# Reading the interface between a minibinder and PhnH

The target was PhnH, a phosphonate metabolism protein from Thermus: MNLHVPAEERRTQRTFRALLEAMAYPSRVFPLKASSPKEALLRVAETLVDGRVALHAPAHLASALAHRGVRVVPPEEADYVFLEDAAGLENLLPRVRLGHPLAPEEGATLVVAAPLGRGPLLRARGPGIPGEASFRLQVPLGVWPLRESLLSFPLGFDLILVDGRGVLALPRTVEVRPWDT

The starting design was a helical minibinder of 93 residues: MEDKEEKFEELREELVDAFADDFYLLAKRDGGLHSLLFFILGLFTAGKNDEKRKEIFKKALEKFKKEMEKISKEFDNEEYEELREILEELMKL

This is the structural model for those sequences.
Amino acid sequence: MNLHVPAEERRTQRTFRALLEAMAYPSRVFPLKASSPKEALLRVAETLVDGRVALHAPAHLASALAHRGVRVVPPEEADYVFLEDAAGLENLLPRVRLGHPLAPEEGATLVVAAPLGRGPLLRARGPGIPGEASFRLQVPLGVWPLRESLLSFPLGFDLILVDGRGVLALPRTVEVRPWDT
Amino acid sequence: MEDKEEKFEELREELVDAFADDFYLLAKRDGGLHSLLFFILGLFTAGKNDEKRKEIFKKALEKFKKEMEKISKEFDNEEYEELREILEELMKL
Repeated sequence: MNLHVPAEERRTQRTFRALLEAMAYPSRVFPLKASSPKEALLRVAETLVDGRVALHAPAHLASALAHRGVRVVPPEEADYVFLEDAAGLENLLPRVRLGHPLAPEEGATLVVAAPLGRGPLLRARGPGIPGEASFRLQVPLGVWPLRESLLSFPLGFDLILVDGRGVLALPRTVEVRPWDT
Repeated sequence: MEDKEEKFEELREELVDAFADDFYLLAKRDGGLHSLLFFILGLFTAGKNDEKRKEIFKKALEKFKKEMEKISKEFDNEEYEELREILEELMKL
């Protein structure tokens, strides 16, 4: 164990805490130190991605992590999938890994840039949510019924949504619906 | 029943704190371990009155515990003891 913690490791530690909190308390936004959605994606990627996992990401993000020996793959093979624009999510979701009955945690984790607190109103229920929560995400509404059609507990994927102010997570165990459905 | 729920919430917060503050630096480069932890956190209160979910939760906790023990030994680090206690308490609920 290093006796000193480099600045990068302190940053990734703070990012990881935000990610853990977001996963533990879905639908809530937790602060992420980033000045833009692209920087937010980088903060998450530098925290989660190393040479032991398979990555699907925009080329510039993969290049920023190249010194870590990352494996860049198609979405069907990826542990982590990064997407700079939620508009692509409907085409992407049917392609990601859902895990296995014996190892459901091998389902993909998607990290998607999207404005938090803006856009369509959603409702969510599940672990870590007292009763039902309401929140806004700038994500195409067609994503939510598509997601529900793909998830079959314990199989599925987890969503992490980021922008320049924070992170919000929607684990596979959380039901998400457009407000008026 | 309320006592179990209060203890469960307390342990969830302790798990996040223990991993983020104490153990993260040993495990930060293990993306597979991170996805297992995310899976566990997503299940945290899902086991109420659902024996299948409880079984999956406990299996995930046991797998996580084994992986953390392996990592701790690789770095000759004893910080795992607090985390181990949290995981063991969770497995009793």

The site centred on the target's hydrophobic Phe16, Leu19, Leu20, Met23 and Leu48, which met the binder's second helix. The binder's first helix lay along the target's Glu9, Gln13 and Arg17, and its third reached Glu105 and Phe153.

All structures and binding effects here were inferred by computation, not observed. Each mutant was built on the best design so far, called the template. Mutated residues always belong to the binder, and the partners they touch to the target.

## The hydrophobic centre

The first mutant changed His34 to Gly and Arg53 to Ala. His34 had rested against the target's Phe16 and Leu48, and Arg53 against Phe153. The predicted binding outlook was negative. Ala53 still reached Phe153, but Gly34 only grazed Tyr80, and salt bridges to the target's Glu9 and Arg52 disappeared. Losing the histidine ring was the likelier cost, since glycine offers no packing and also destabilizes helices.

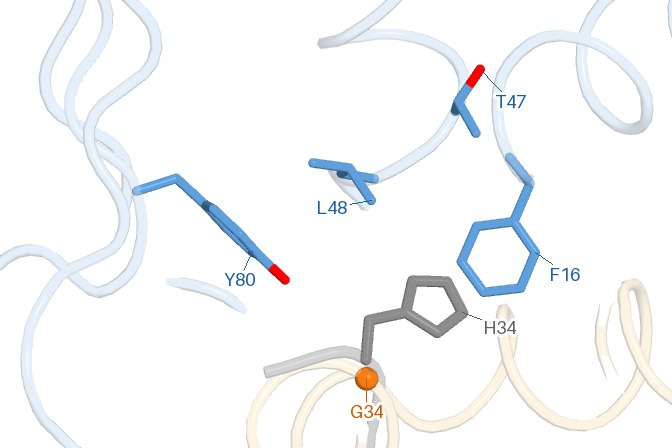
His34 to Gly near the target's Phe16, Leu48 and Tyr80, with the old side chain in gray, the new in orange and target residues in blue. Dashes in these pictures mark polar contacts in a single prediction; the text goes by what most predictions agree on, which may be fewer bonds.

Next came Asp21 to Asn, Tyr24 to Ser and Phe38 to Asp. Asp21 had paired with the target's Arg17, Tyr24 had touched Thr12, Gln13 and Phe16, and Phe38 had sat in the hydrophobic centre. The computed verdict was greatly reduced binding. All three replacements made little or no contact. A carboxylate facing greasy side chains was probably costly, though the other losses could have contributed.

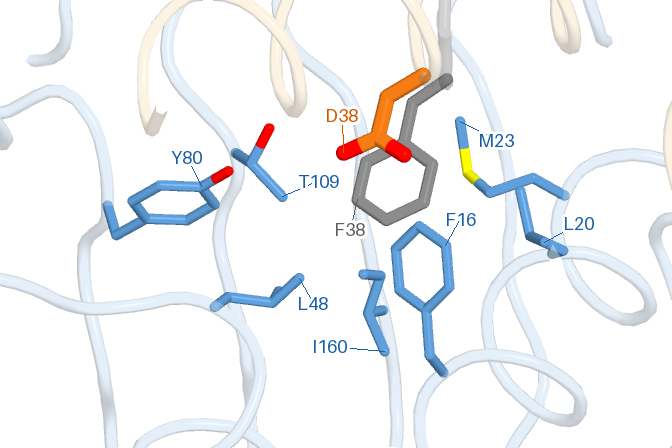
Phe38 to Asp, with the target's Phe16, Leu20, Met23 and Leu48.

Another mutant paired Asp21 to Ile with Gly42 to Arg. Besides the Arg17 salt bridge, this involved Gly42's backbone hydrogen bond to the target's Thr173. Grafting the pair onto the template was predicted to loosen its grip sharply. No reliable pose emerged, so there were no new contacts to read. Isoleucine could not supply the charge, and arginine may have been too long for position 42.

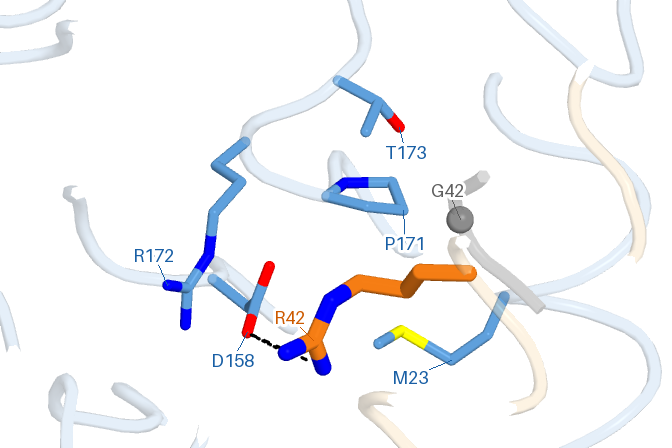
Gly42 to Arg, with the target's Asp158, Pro171 and Thr173.

Asp17 to His and Leu41 to Lys altered a salt bridge with the target's Arg17 and packing on Leu20 and Met23. The modelled outlook was strongly negative. His17 hydrogen bonded to Arg17 and Lys41 to Thr109, but the binder shifted, losing two other salt bridges and His34's contact with Phe16. The new bonds apparently could not repay the lost charge pairing and hydrophobic packing.

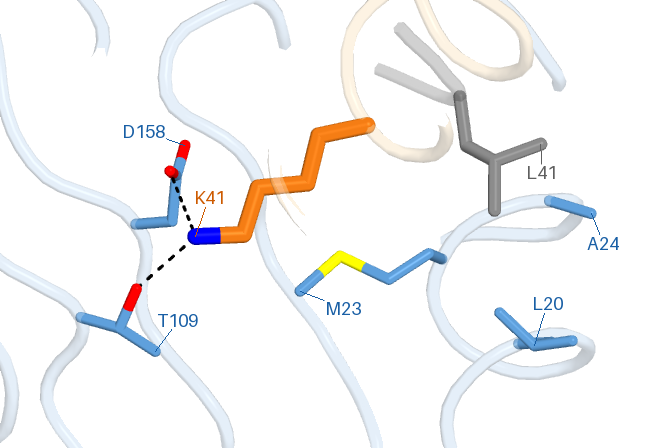
Leu41 to Lys, with the target's Leu20, Met23 and Thr109.

## Around the target's Ala24 and Thr173

Val16 to Ile came with Thr45 to Asn. Val16 had leaned on the target's Leu20, while Thr45 had only brushed Pro127 and Gly128. The predicted verdict was improved binding, and this mutant became the template. Ile16 kept the Leu20 contact and Asn45 had no stable partner. Elsewhere, the binder's Glu13 gained a hydrogen bond to Tyr25, and its Leu43 reached Thr173. The gain may have come from a subtle reseating, with neither mutation clearly responsible.

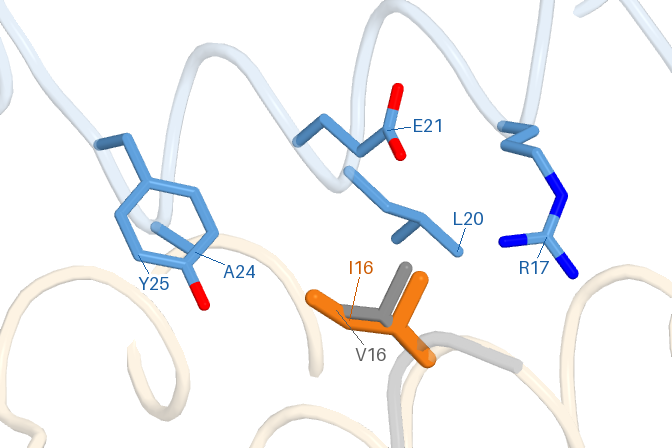
Val16 to Ile, with the target's Leu20, Ala24 and Tyr25.

The next mutant combined Ala20 to Gly, Leu41 to Val and Gly42 to Asp. Ala20 had touched the target's Gln13 and Arg17, Leu41 had covered Leu20, Met23 and Ala24, and Gly42 had bonded to Thr173. Grafting them in tightened the modelled grip, and all three were carried into the new template.

Gly20 kept its backbone bond to Gln13, and Val41 stayed on Met23 and Ala24. Asp42 packed against Pro171 and Thr173 and hydrogen bonded to the latter, despite the like charge of the target's Asp158 nearby. The binder's Asp21 also gained a bond to Gln13. Smaller residues at 20 and 41 may have let the helices settle while Asp42 added contact, but no mutation was isolated.

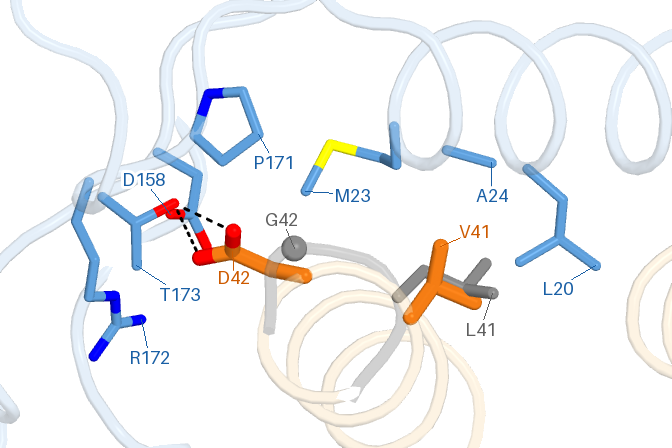
Gly42 to Asp and Leu41 to Val, with the target's Met23, Ala24, Asp158, Pro171 and Thr173.

Glu13 to Phe, Leu36 to Tyr and Ala46 to Val followed. The old residues had bonded to the target's Tyr25, touched Glu105, and nestled against Pro127 and Thr173, respectively. The predicted outlook was strongly negative. Tyr36 and Val46 kept their partners, but the binder's hydrogen bonds to Tyr25 from both positions 12 and 13 were lost. That loss was a plausible cause, as was crowding by the branched valine.

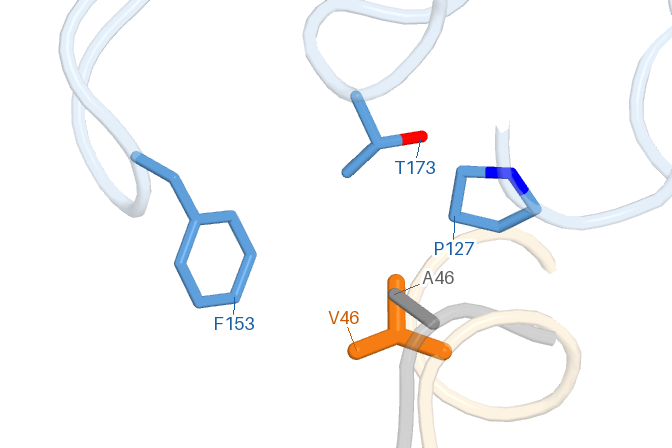
Ala46 to Val, with the target's Pro127, Phe153 and Thr173.

## The rim and the binder's loop

Glu2 to Thr changed a residue with no lasting target contact, and Leu43 to Met changed one lying on the target's Phe153. The computed verdict was essentially unchanged binding, so the template stayed. Thr2 remained unengaged, and Met43 met the same ring, suggesting that either hydrophobic side chain served.

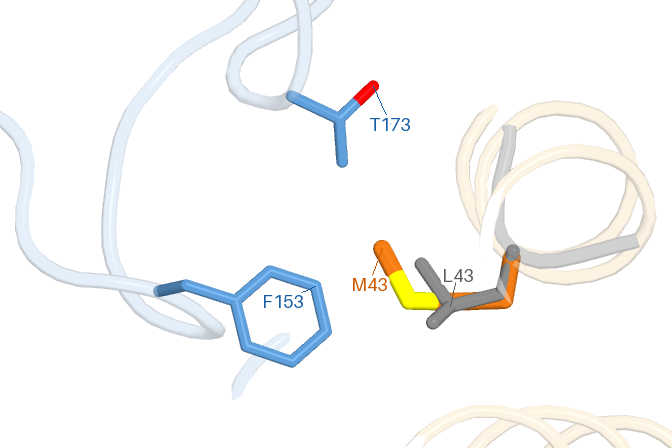
Leu43 to Met, with the target's Phe153 and Thr173.

Phe19 to Asn, Asp30 to Gly and Asn77 to Pro involved little direct contact. Phe19 had skimmed the target's Phe16 and Leu20, Asp30 had skimmed Asp50 and Arg52, and Asn77 had no steady partner. Adding them was predicted to loosen the template's grip. The replacements hardly engaged the target, and the binder's first helix lost contacts with Arg17, Ala24 and Tyr25. The harm may have been structural, from losing an aromatic ring, loosening the loop or putting proline in a helix.

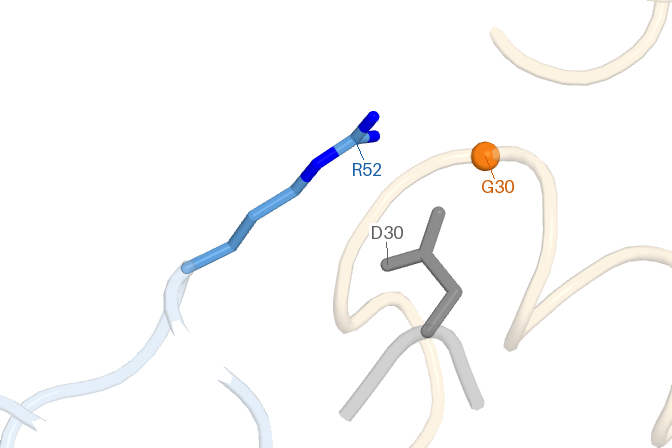
Asp30 to Gly near the target's Arg52, with the old binder overlaid on the new pose.

Ser35 to Lys, Phe38 to Leu and Ile71 to Gln were tried together. Ser35's backbone had bonded to the target's Tyr80, Phe38 had filled the hydrophobic centre, and Ile71 had stood clear. The modelled outlook was neutral, and none was kept. Lys35 added bonds to the backbone of Glu105 and Gly107, and Gln71 grazed Arg52. Leu38 retained all of the phenylalanine's partners, suggesting that the centre needed hydrophobic bulk more than an aromatic ring.

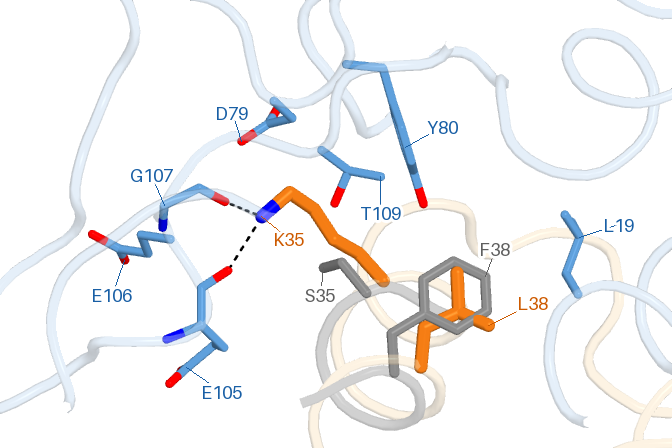
Phe38 to Leu and Ser35 to Lys, with the target's Leu19, Tyr80, Glu105 and Gly107.

Then came Tyr24 to Gln, Lys28 to Ser and Leu36 to Phe. Tyr24 had bonded to the target's Thr12 and packed on Gln13, Phe16 and Thr47. Lys28 had paired with Glu9, and Leu36 had touched Glu105. The predicted verdict was about the same binding, leaving the template in place. Gln24 still lay on Thr12 and Phe16 and bonded to Thr47's backbone, while Phe36 stayed on Glu105. Ser28 gave up the salt bridge, which therefore seemed dispensable in this combination.

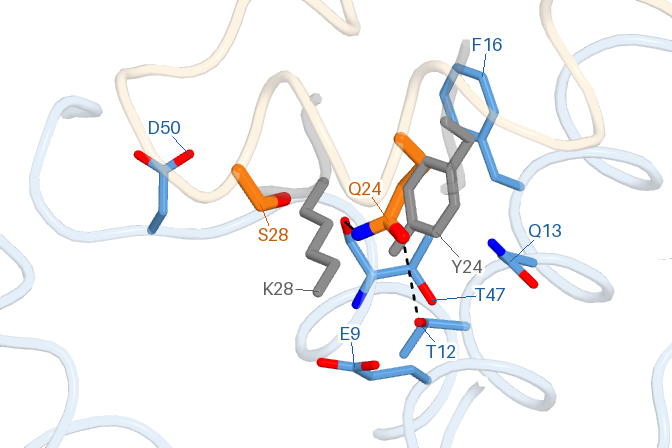
Tyr24 to Gln and Lys28 to Ser, with the target's Glu9, Thr12, Phe16 and Thr47.

Arg29 to Ile joined Phe38 to Leu and Arg53 to Ala. Arg29 had sat near the target's similarly charged Arg68, Phe38 in the centre, and Arg53 on Phe153. Grafting these on left the modelled grip about the same, and they were set aside. Ile29 made a backbone bond to Arg52, Leu38 held most of the centre, and Ala53 still touched Phe153. This tolerance of Ala53 pointed further toward Gly34 as the first mutant's problem.

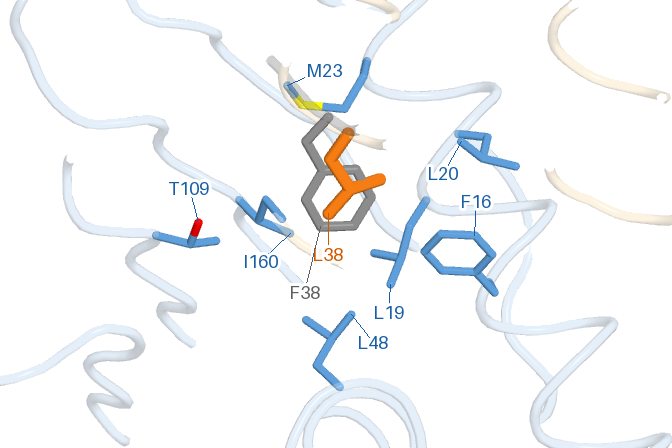
Phe38 to Leu, with the target's Phe16, Leu19, Leu20 and Met23.

Phe19 to Asn returned alongside Ser35 to Lys, replacing a light touch on the target's Phe16 and Leu20 and a residue bonded to Tyr80. The predicted outlook was strongly negative. Lys35 bonded to Asp79, Gly107 and Thr109, and Asn19 remained marginal, but the binder's Arg12 and Ile16 lost contacts. Since Lys35 had been tolerated before, Asn19 was the likelier cause. Phe19 may have supported the binder's own fold.

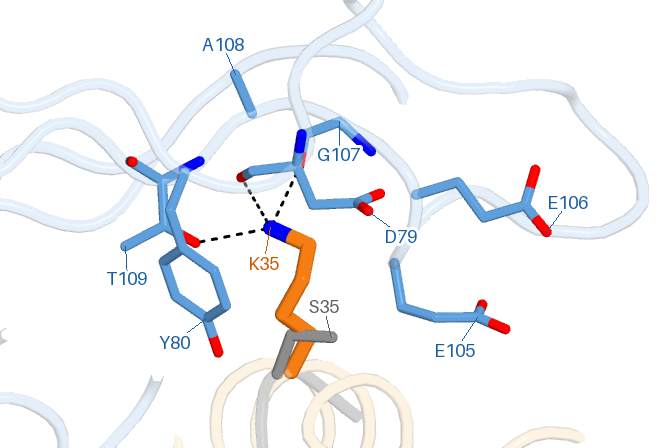
Ser35 to Lys, with the target's Asp79, Tyr80, Gly107 and Thr109.

Gly20 to Gln, Arg29 to Phe and Phe39 to Trp all added bulk or aromatic surface. Gly20 had bonded to the target's Gln13, Arg29 had faced Arg68, and Phe39 had lain on Pro104, Glu105 and Arg172. The computed verdict was little change in binding, and the template stood. Trp39 extended to Phe153 and Pro154, Phe29's backbone bonded to Arg52, and Gln20 bonded to Arg17. However, the binder's Asp21 lost its links to Gln13 and Arg17, so gains and losses may have cancelled.

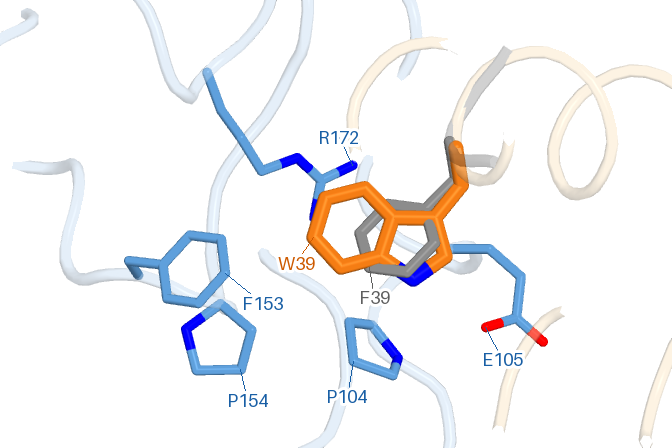
Phe39 to Trp, with the target's Pro104, Glu105, Phe153, Pro154 and Arg172.

## Along the binder's first helix

Phe19 to Asn was also paired with Lys28 to Arg, altering the glancing contact with the target's Phe16 and Leu20 and the salt bridge to Glu9. Together they were predicted to loosen the template's grip greatly. Asn19 again barely engaged, while Arg28 left Glu9 and approached the positive Arg68. Repulsion may have contributed, but Asn19 was the recurring suspect.

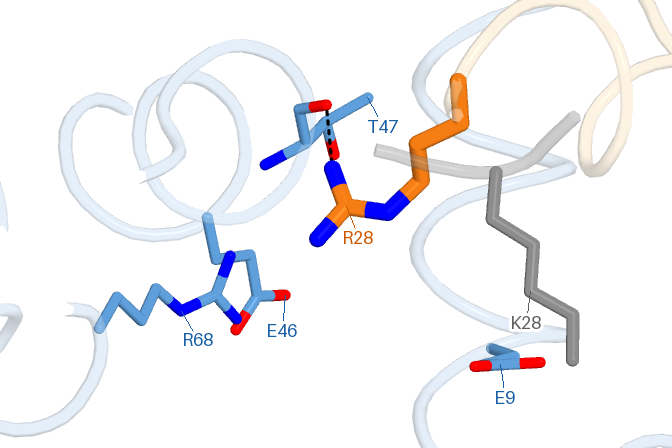
Lys28 to Arg, with the target's Glu9 and Arg68.

Tyr24 to Lys and Asp42 to Ala replaced the ring spanning the target's Thr12, Gln13, Phe16 and Thr47 and the carboxylate beside Pro171 and Thr173. The modelled outlook was negative. Lys24 touched only Gln13, while Ala42 kept Pro171 and a backbone bond to Thr173. Reduced packing at both positions apparently outweighed any relief from removing a charge near the target's Asp158.

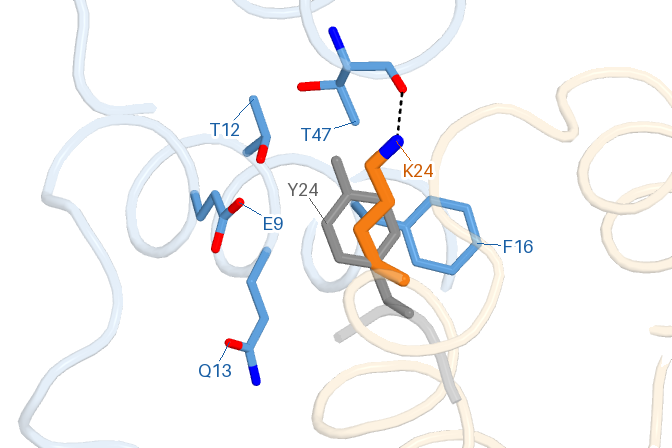
Tyr24 to Lys, with the target's Thr12, Gln13, Phe16 and Thr47.

Another mutant carried Leu25 to Phe, Asn45 to Phe and Ala46 to Gly. Leu25 had touched the target's Gln13, and Ala46 its Pro127 and Thr173. In this template, Asn45 had also bonded to Ala24's backbone. The predicted verdict was much weaker binding. Phe25 spread onto Asn2, Val5 and Glu9, but Phe45 packed without the hydrogen bond and Gly46 scarcely reached Pro127. The extra surface probably could not offset that weakened end of the second helix.

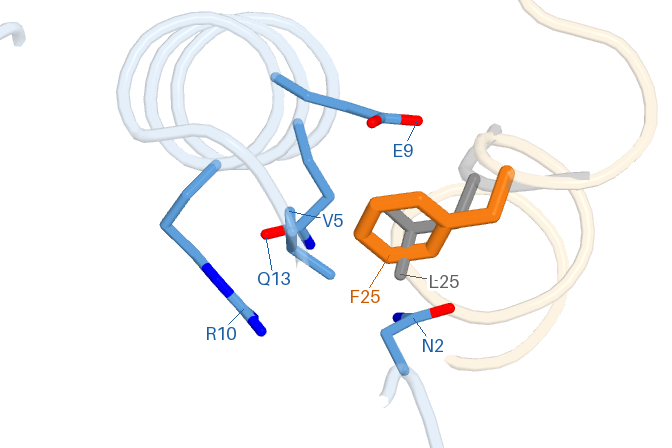
Leu25 to Phe, with the target's Asn2, Val5, Glu9 and Gln13.

Arg12 to Ser came with Tyr24 to Phe. Arg12 had packed on the target's Ala24 and Tyr25 and bonded to Tyr25, while Tyr24 had bonded to Thr12. Grafting them onto the template loosened its modelled grip sharply. Phe24 preserved the packing without the hydrogen bond, and Ser12 hardly reached Tyr25. Since Gln24 had managed without the Thr12 bond, albeit with another to Thr47, losing arginine's reach seemed the likelier cause.

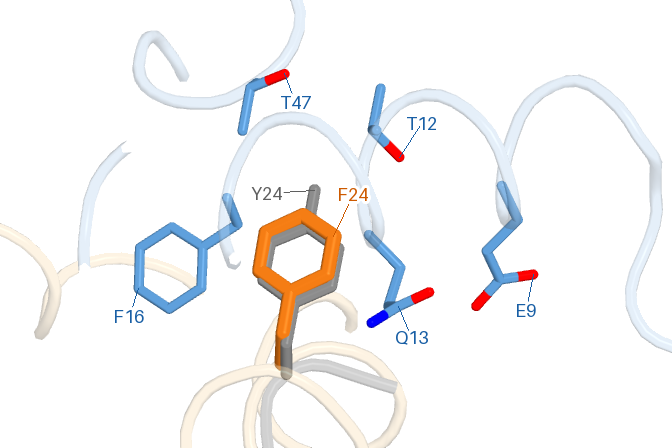
Tyr24 to Phe, with the target's Thr12, Gln13, Phe16 and Thr47.

## What the target's surface favored

The best design carried Val16 to Ile, Ala20 to Gly, Leu41 to Val, Gly42 to Asp and Thr45 to Asn. It was predicted to bind far better than the start, with a confidently modelled interface.

Its sequence was: MEDKEEKFEELREELIDAFGDDFYLLAKRDGGLHSLLFFIVDLFNAGKNDEKRKEIFKKALEKFKKEMEKISKEFDNEEYEELREILEELMKL

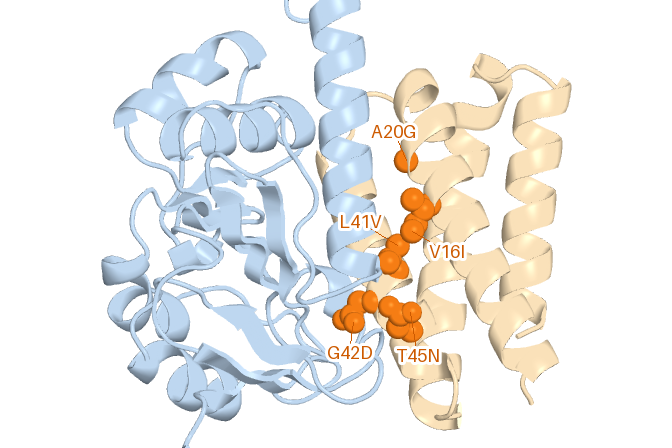
The final complex, with the target in pale blue, the binder in pale orange and side chains that differ from the start as orange spheres.

Because mutations came in groups, each preference remained an inference. At the centre, the predictions favored Phe or Leu at binder position 38, a hydrophobic residue at 41, and His34 against the target's Phe16 and Leu48. Nearby, they favored Asp42 beside the target's Thr173, Asn45 bonding to Ala24, and a small Ala46 against Pro127. Positions 36, 39 and 43 accepted alternative hydrophobic side chains.

Along the binder's first helix, the predictions favored Arg12 and Glu13 by the target's Tyr25, a branched hydrophobe at 16, and Asp17 and Asp21 facing the target's Arg17. Position 24 did best with Tyr or Gln, which both packed and hydrogen bonded.

The predictions argued against charge at binder positions 38 and 41, a long side chain at 42, glycine at 34 or 46, and serine at 12. They also disfavored replacing the binder's Phe19 with Asn, even though it scarcely touched the target. Extra contacts at the rim, from Lys35, Trp39 or Phe25, came with no predicted gain.